User: The site on this galectin, a sugar-binding protein from Helicoverpa, is a patch of strands and loops where greasy side chains lie among polar groups and charges. How can a nanobody cover the greasy parts while satisfying the polar ones?

Target: MAAIDNTMKLLIKFPDGVYNGIKITVKGNIPSNAVRFAINLLCGSSTIEPEDIAFHLCPRFKEGRVVRNSRSHKEFKDEESAGGNPLSPGSSVEIEIECTDSAFKVKLNGSSFCEFKHRLPFDRITHLDVDGDLKLSHISF

Starting nanobody: QVQLVESGGGLVQAGGSLRLSCAASGFTSPILIMAWYRQAPGKEREWVAAIFVGNGSTKYADSVKGRFTISRDNAKNTVYLQMNSLKPEDTAVYYCYVVSQYQYWGQGTQVTVSA

A model of the two together, with the target as the first chain:
């Protein structure tokens, strides 16, 4: 009897991939000293090279904004950051990302926050990554 | 140390049933997802069933829907896979998969379904 302790970064495979209508829910507690956290929809699982990111969602508390972007060919592209940051360090959060045919629709704590038009095909997405200053309590999709 | 202990595999005739168990211990962060994957000879590892611990919802691969049931004993951090109406195509090594701070894999348990 044995378990293999896998120390790889948190990378959660989408067993059915990402499709029109999938809703990804992430809940957690934001530490009082939080600087930033990110949810990444990755096109691969490499821990050695930067994978393409179809959707990068990054609340940045020191900057007062929530950054939305993509990464392709190892480079982040044009940032979208309108709408400020309704999240606060020291509070809980529920983030819903819905994939539609045209965009990712984001709700923060039940309120619509932004849409991010697809830059990469969403059927390339294979993994969910959650990184940074968020203590996860729930993931579903 | 984190441990995943799988049990319940074996040899069974087509049409039969088996129940797999995976006992999870040593976690210091919340368990978010418990699941079963399988790998047949010469094939890639594929998911079979998952349970999302936070809301109790379950998902199944199309190939096992209606035959397999994933369930969890909340008190013991143990996930089960009840496999009914087994087919030779279900022959594989079955792996426990747990997501918490990281993703964790068990060593696997062999299930062999004879015609």
């Amino acid at each position: 009897m044995a378990a293999i302790d896998n120390t790889m970064k948190l990378l959660i495979k989408f067993p059915d991939g990402v499709y029109n209508g999938i809703k990804i829910t992430v809940k957690g507690n934001i530490p009082s000293n939080a600087v930033r956290f990110a949810i990444n929809l990755l096109c691969g699982s490499s821990t050695i090279e930067p994978e393409d990111i179809a959707f990068h969602l990054c609340p940045r508390f020191k900057e007062g904004r929530v950054v939305r972007n993509s990464r392709s060919h190892k480079e982040f592209k044009d940032e979208e950051s309108a709408g400020g940051n309704p999240l606060s360090p020291g509070s809980s959060v529920e983030i819903e990302i819905e994939c539609t045919d045209s965009a990712f629709k984001v709700k923060l704590n039940g309120s619509s926050f932004c849409e991010f038009k697809h830059r990469l095909p969403f059927d390339r997405i294979t993994h969910l990554d959650v990184d940074g200053d968020l203590k996860l309590s729930h993931i579903s999709f | 140390q984190v441990q995943l202990v799988e049990s319940g595999g074996g040899l069974v005739q087509a049409g039969g049933s088996l129940r797999l168990s995976c006992a999870a211990s040593g976690f210091t962060s919340p368990i978010l997802i418990m699941a079963w994957y399988r790998q047949a000879p010469g094939k890639e590892r594929e998911w079979v069933a998952a349970i999302f611990v936070g809301n109790g919802s379950t998902k199944y691969a199309d190939s096992v829907k209606g035959r397999f049931t994933i369930s969890r004993d909340n008190a013991k951090n143990t996930v089960y896979l009840q496999m009914n109406s087994l087919k030779p195509e279900d022959t594989a090594v079955y792996y426990c998969y747990v997501v918490s701070q990281y993703q964790y894999w068990g060593q696997g348990t062999q299930v062999t379904v004879s015609a």

Advisor: The structures and binding outcomes discussed here are all computed, not measured. Numbering runs sequentially along each chain, without an antibody scheme.

At the start, binder L32 in CDR1 and F52, N55 and K59 in CDR2 cover the target's last stretch, L136 to F141. CDR3 meets target T7, M8, L11 and I12, and framework W47 rests on target P15. Each variant makes swaps in the reference, the best binder so far, and is compared with it.

User: What does Y102W+Q103R do in CDR3?

Advisor: Y102 lies against target T7 and M8, while Q103 touches target L11 and hydrogen-bonds to its backbone. The variant is far inferior by the score. No reliable pose emerges. Losing the backbone bond may matter, but the two swaps cannot be separated.

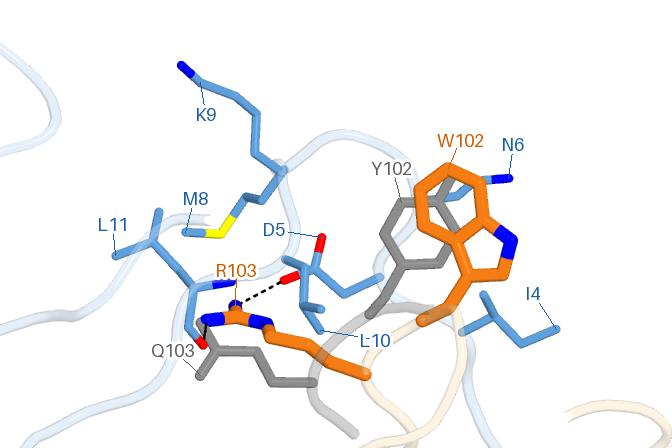
Y102W+Q103R near target M8 to L11, with old side chains gray, new ones orange and target residues blue. Each close-up shows one of several predicted models, with close polar atoms joined by dashes; only those that persist from model to model count as bonds in the text.

User: And P30V+L32F in CDR1?

Advisor: P30 grazes target L136, and L32 nestles against target L136, S137 and I139. The pair is expected to reduce affinity. V30 makes no lasting contact, and F32 trades target I139 for L10. The ring may fit less well, or the loop may miss proline's stiffness.

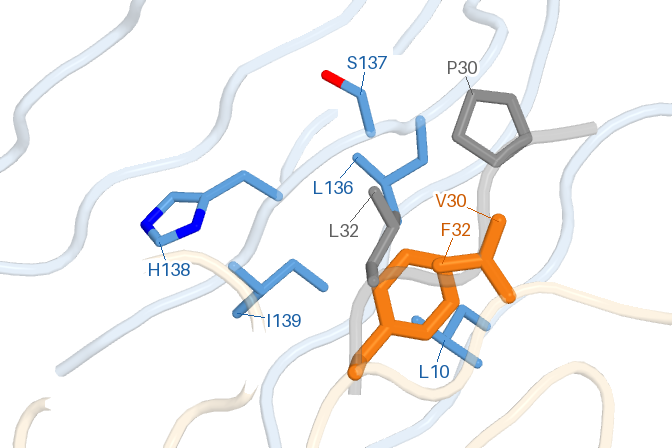
P30V+L32F beside target L10 and L136 to I139.

User: What about F52D in CDR2?

Advisor: F52 covers target I139, S140 and F141. The swap is computed to be strongly unfavorable. The binder has no dependable placement, plausibly because a small charged group replaces a ring on a largely hydrophobic patch.

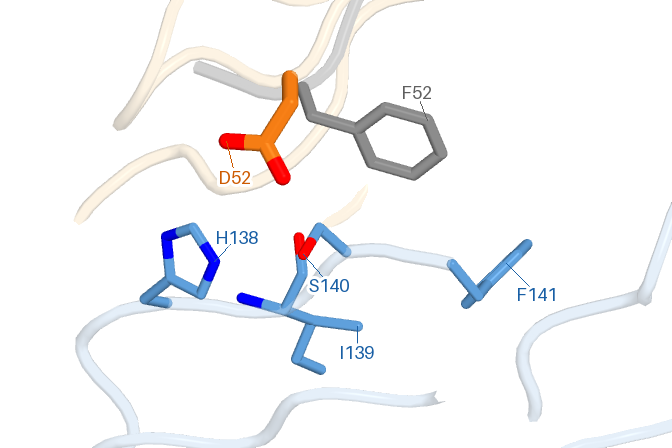
F52D, laid onto the earlier design's pose, near target H138 to F141.

User: How does F52T+S100N fare?

Advisor: This replaces the same ring, along with CDR3's S100, which skims target L10. By the model, it is much less likely to bind. Its position is uncertain. Threonine may be too small to stand in for the ring, though S100N could contribute.

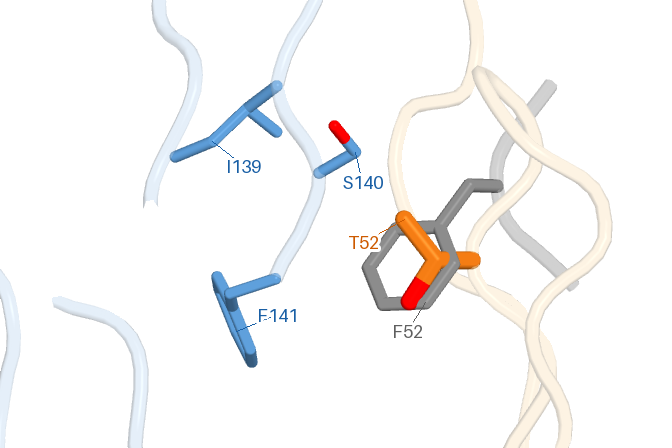
The F52T swap beside target I139, S140 and F141.

User: What happens with Y102D?

Advisor: It removes the CDR3 tyrosine lying on target T7 and M8. The variant is far superior by the score and becomes the reference. D102 only brushes target L10, but the pose shifts: binder L32 gains target H138, binder V99 gains target L10, and binder Q103 moves its packing from target L11 to I12. The benefit may come from this reseating, since aspartate itself touches so little.

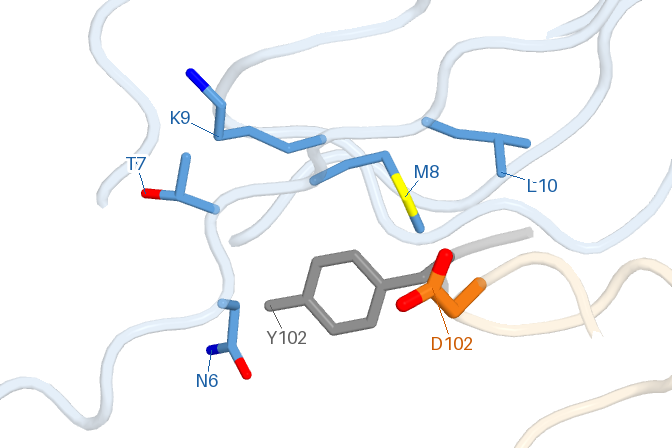
Y102D near target N6 to L10.

User: And N55D in CDR2?

Advisor: N55 leans on target H138. The swap is expected to reduce affinity sharply. D55 still touches that histidine, and binder I33 gains target I12, but binder L32 loses target H138 and binder Q103 loses target I12. Since the shape hardly changes, the new charge or the lost hydrogen-bond donor is probably responsible.

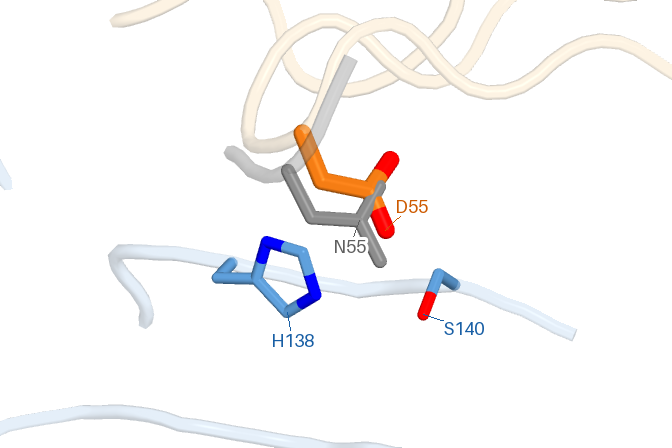
N55D beside target H138 and S140.

User: What does F52V give?

Advisor: In the reference, F52 rests on target S140 and F141. Valine is computed to be very unfavorable. No trustworthy pose results, suggesting that hydrophobicity is not enough without the ring's reach and flat face.

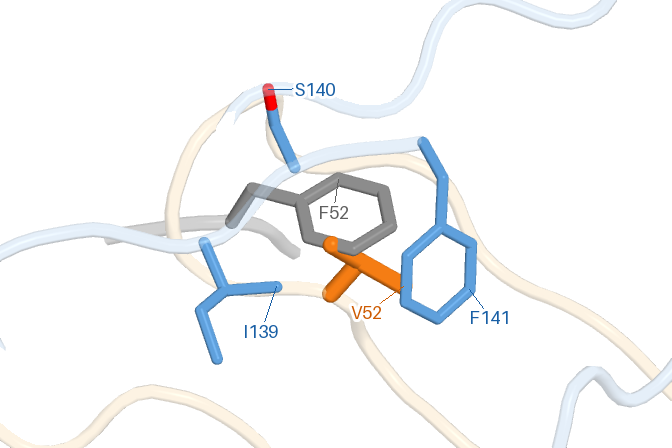
F52V beside target I139, S140 and F141.

User: What about V53P next door?

Advisor: V53 in CDR2 has no stable contact with the target. Proline is expected to enhance affinity and is carried forward. It has no stable contact either, yet binder P30 now meets target S137, and binder N55 hydrogen-bonds to target S140. Proline restricts the backbone, so it may hold the loop in a useful shape.

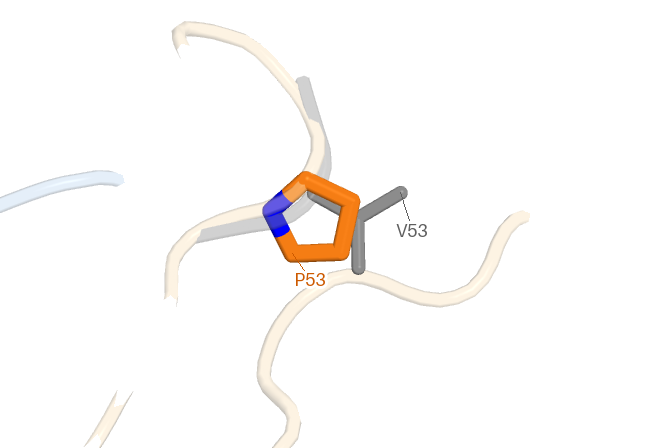
V53P, with no target residue close enough to draw.

User: How about L32I+F52R?

Advisor: L32 spans target L136 to I139, and F52 continues over target S140 and F141. The variant is far less likely to bind, by the model. It cannot be placed with confidence. Arginine brings charge to the ring's patch and isoleucine branches closer to the backbone, so either could spoil the fit.

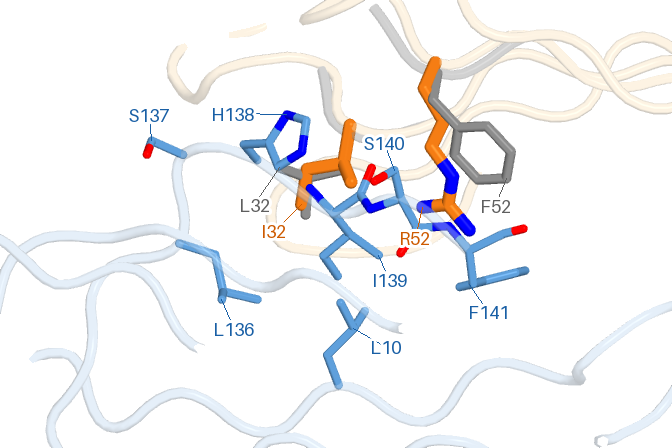
L32I+F52R, laid onto the earlier design's pose, near target L10 and L136 to F141.

User: And Q101W in CDR3?

Advisor: Q101 lightly touches target K9 and L10. This variant is inferior by the score. W101 lies along target D5 to M8, while binder N55 loses its bond to target S140. The new packing may come at the expense of CDR2's alignment.

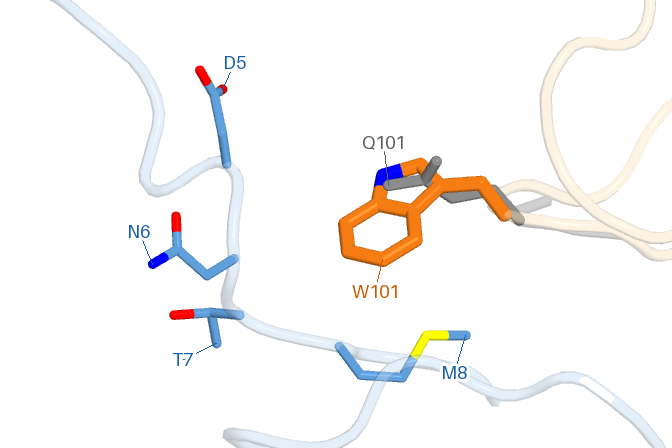
Q101W beside target D5 to M8.

User: What does N55K do?

Advisor: N55 touches target H138 and hydrogen-bonds to target S140. Lysine is computed to be unfavorable. It rests on that serine without the bond and leaves the histidine. Taken with N55D, this suggests that a neutral amide suits the spot better than either charge.

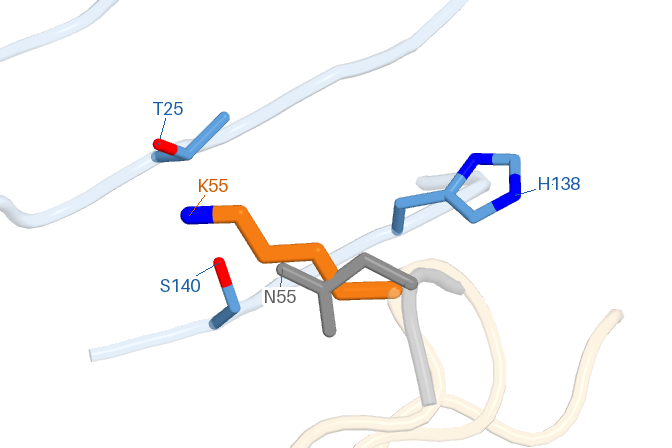
N55K near target T25, H138 and S140.

User: What about I33Y in CDR1?

Advisor: I33 sits against target F141. A large reduction in affinity is expected. Y33 meets target I12 instead, and the binder adopts a different pose, perhaps because the ring is too bulky for the original one.

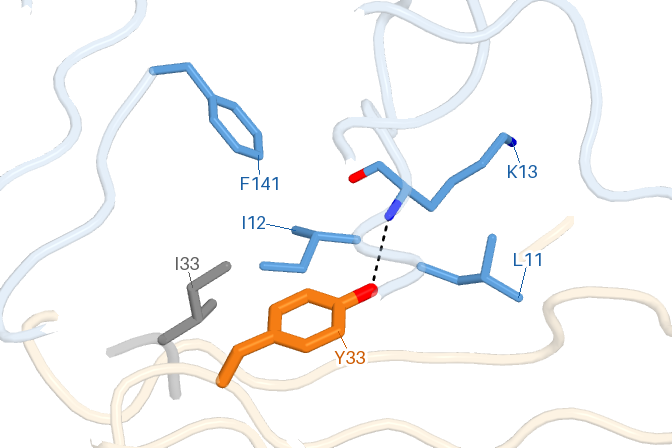
I33Y near target L11, I12, K13 and F141.

User: How does V99A+Q101W fare?

Advisor: In CDR3, V99 contacts target L10 and I12, and Q101 grazes target K9 and L10. The pair is superior by the score and becomes the reference. A99 just skims target I12, while W101 lies against target M8 and K135 and hydrogen-bonds to the backbone of target L136.

Only V99A distinguishes this from the earlier Q101W variant, so alanine helps when tryptophan is present. The smaller side chain probably lets the loop seat the ring differently.

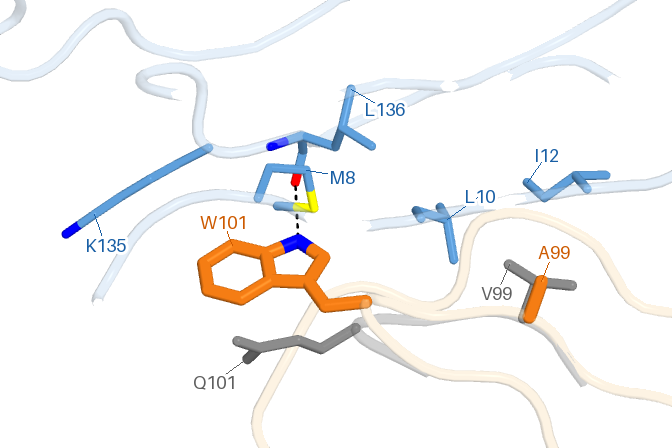
V99A+Q101W among target M8, L10, I12, K135 and L136.

User: And K59E in CDR2?

Advisor: K59 forms a salt bridge with target D16, hydrogen-bonds to target Y19 and the backbone of target F141, and also leans on that phenylalanine. The model makes this variant much less likely to bind. E59 keeps only a faint touch on target F141. The acid is probably repelled by target D16, and it cannot donate lysine's hydrogen bonds.

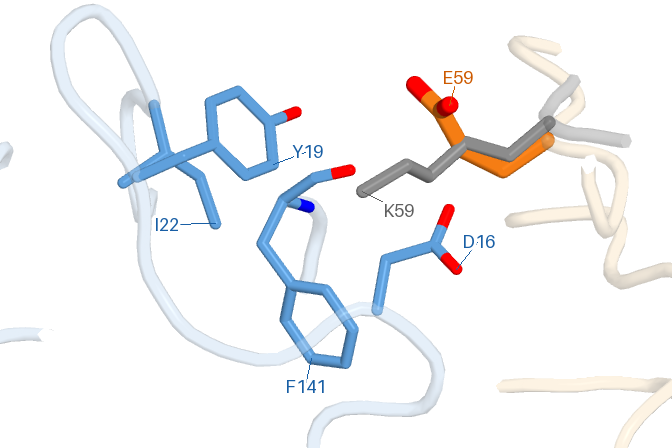
K59E near target D16, Y19 and F141.

User: What happens with P53V+W101Q?

Advisor: Both swaps restore starting residues. P53 has no lasting contact, whereas W101 engages target M8, K135 and L136. The result is far inferior by the score. V53 makes no lasting contact, and Q101 bonds to the backbone of target L134 and L136 but lacks the ring's packing. Binder I33 loses target F141, and binder N55 and K59 lose their bonds to target S140 and Y19, respectively. Loop stiffness and ring packing may both be missed.

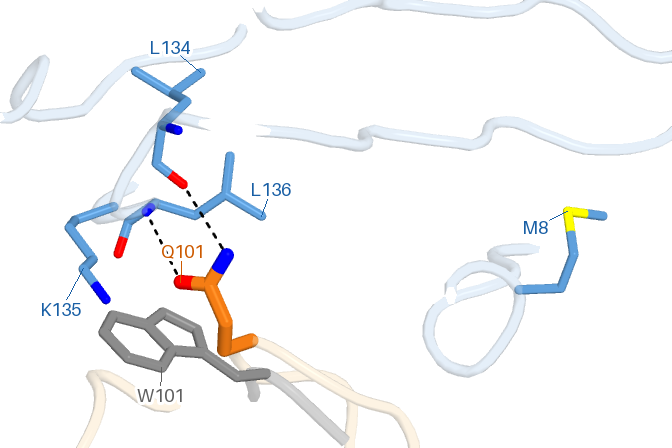
The W101Q swap near target M8 and L134 to L136.

User: What about D102V?

Advisor: D102 makes only glancing contact with target L10. Valine is expected to reduce affinity greatly. It has no steady partner, and binder N55 exchanges its bond to target S140 for contact with target H138. The contacts do not explain so large an effect. With tyrosine also inferior, the position may prefer a small polar or acidic group.

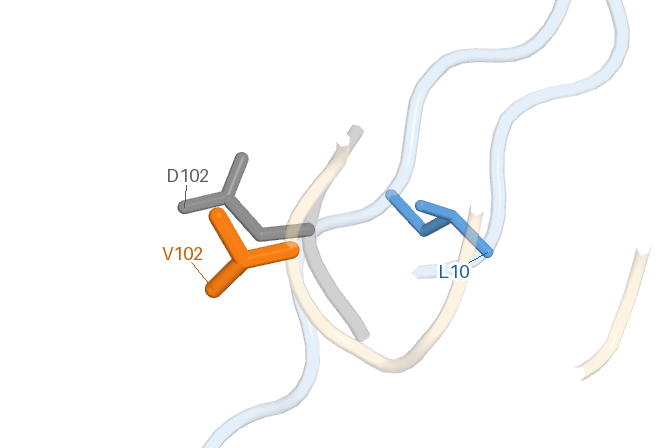
D102V near target L10.

User: And K59L?

Advisor: K59 links target D16, Y19 and F141. Leucine is computed to be highly unfavorable. No convincing pose is found. Alongside K59E, this suggests that the position depends on lysine's charged, hydrogen-bonding tip.

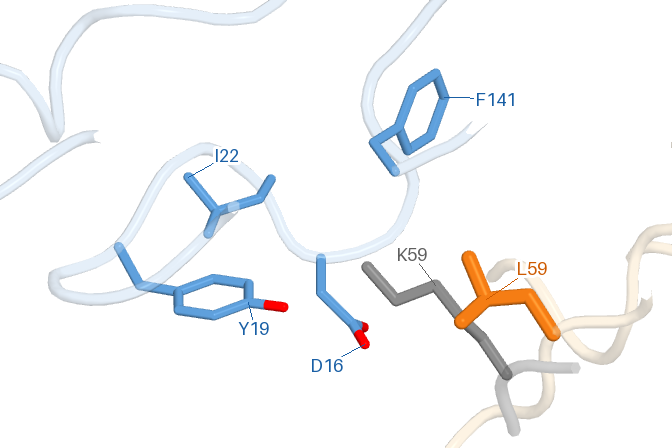
K59L near target D16, Y19 and F141.

User: What does I33F+W101F do?

Advisor: I33 now touches target I12 and F141, while W101 lies on target M8 and K135 and bonds to the backbone of target L136. By the model, binding is far less likely. The pose is unresolved. F33 may crowd the interface, as proposed for tyrosine, and F101 offers a smaller ring with no hydrogen-bond donor, but neither can be singled out.

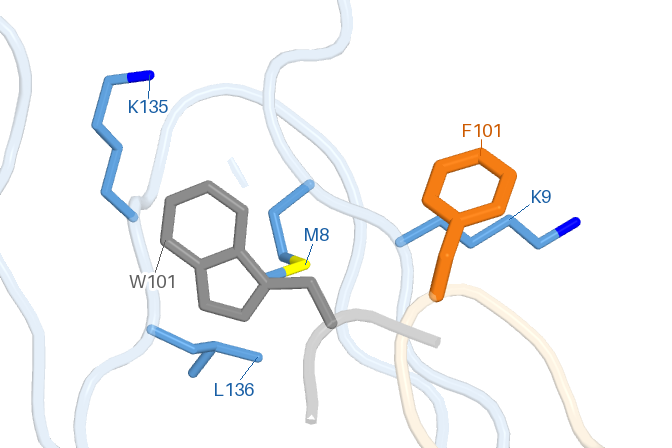
The W101F swap near target M8, K9, K135 and L136.

User: Which design comes out best overall?

Advisor: The one carrying V53P+V99A+Q101W+Y102D. It is far superior to the start by the score, and its interface is predicted with confidence.

Its sequence: QVQLVESGGGLVQAGGSLRLSCAASGFTSPILIMAWYRQAPGKEREWVAAIFPGNGSTKYADSVKGRFTISRDNAKNTVYLQMNSLKPEDTAVYYCYVASWDQYWGQGTQVTVSA

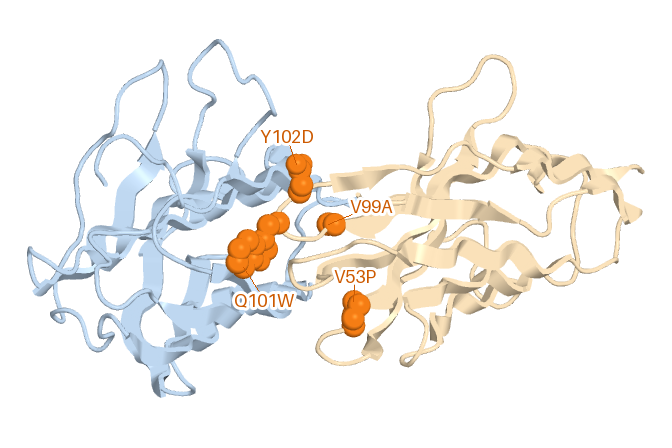
The whole final complex, with the target pale blue, the binder pale orange and side chains that differ from the start as orange spheres.

User: So what does this target want from a binder?

Advisor: The predictions favor closely fitted hydrophobic side chains at the center: binder L32 along target L136 to I139, binder I33 against target I12 and F141, and the ring of binder F52 over target S140 and F141. Binder P30 adds contact with target S137, and framework W47 with target P15 and D16.

Around these, they favor matched polar groups: a positive lysine at binder 59 for target D16, Y19 and the F141 backbone, and a neutral amide at binder 55 for target S140. Binder Q103 keeps its bond to the target L11 backbone, though no variant tests it alone.

Loop shape appears to matter too. In the binder, the predictions favor proline at 53 and aspartate at 102 despite their scant contact, and tryptophan at 101, reaching target M8, K135 and L136, when paired with alanine at 99.

They argue against small or charged replacements at binder 52, either charge at 55, an acid or leucine at 59, tyrosine or valine at 102, and tyrosine, or perhaps any bulky ring, at 33.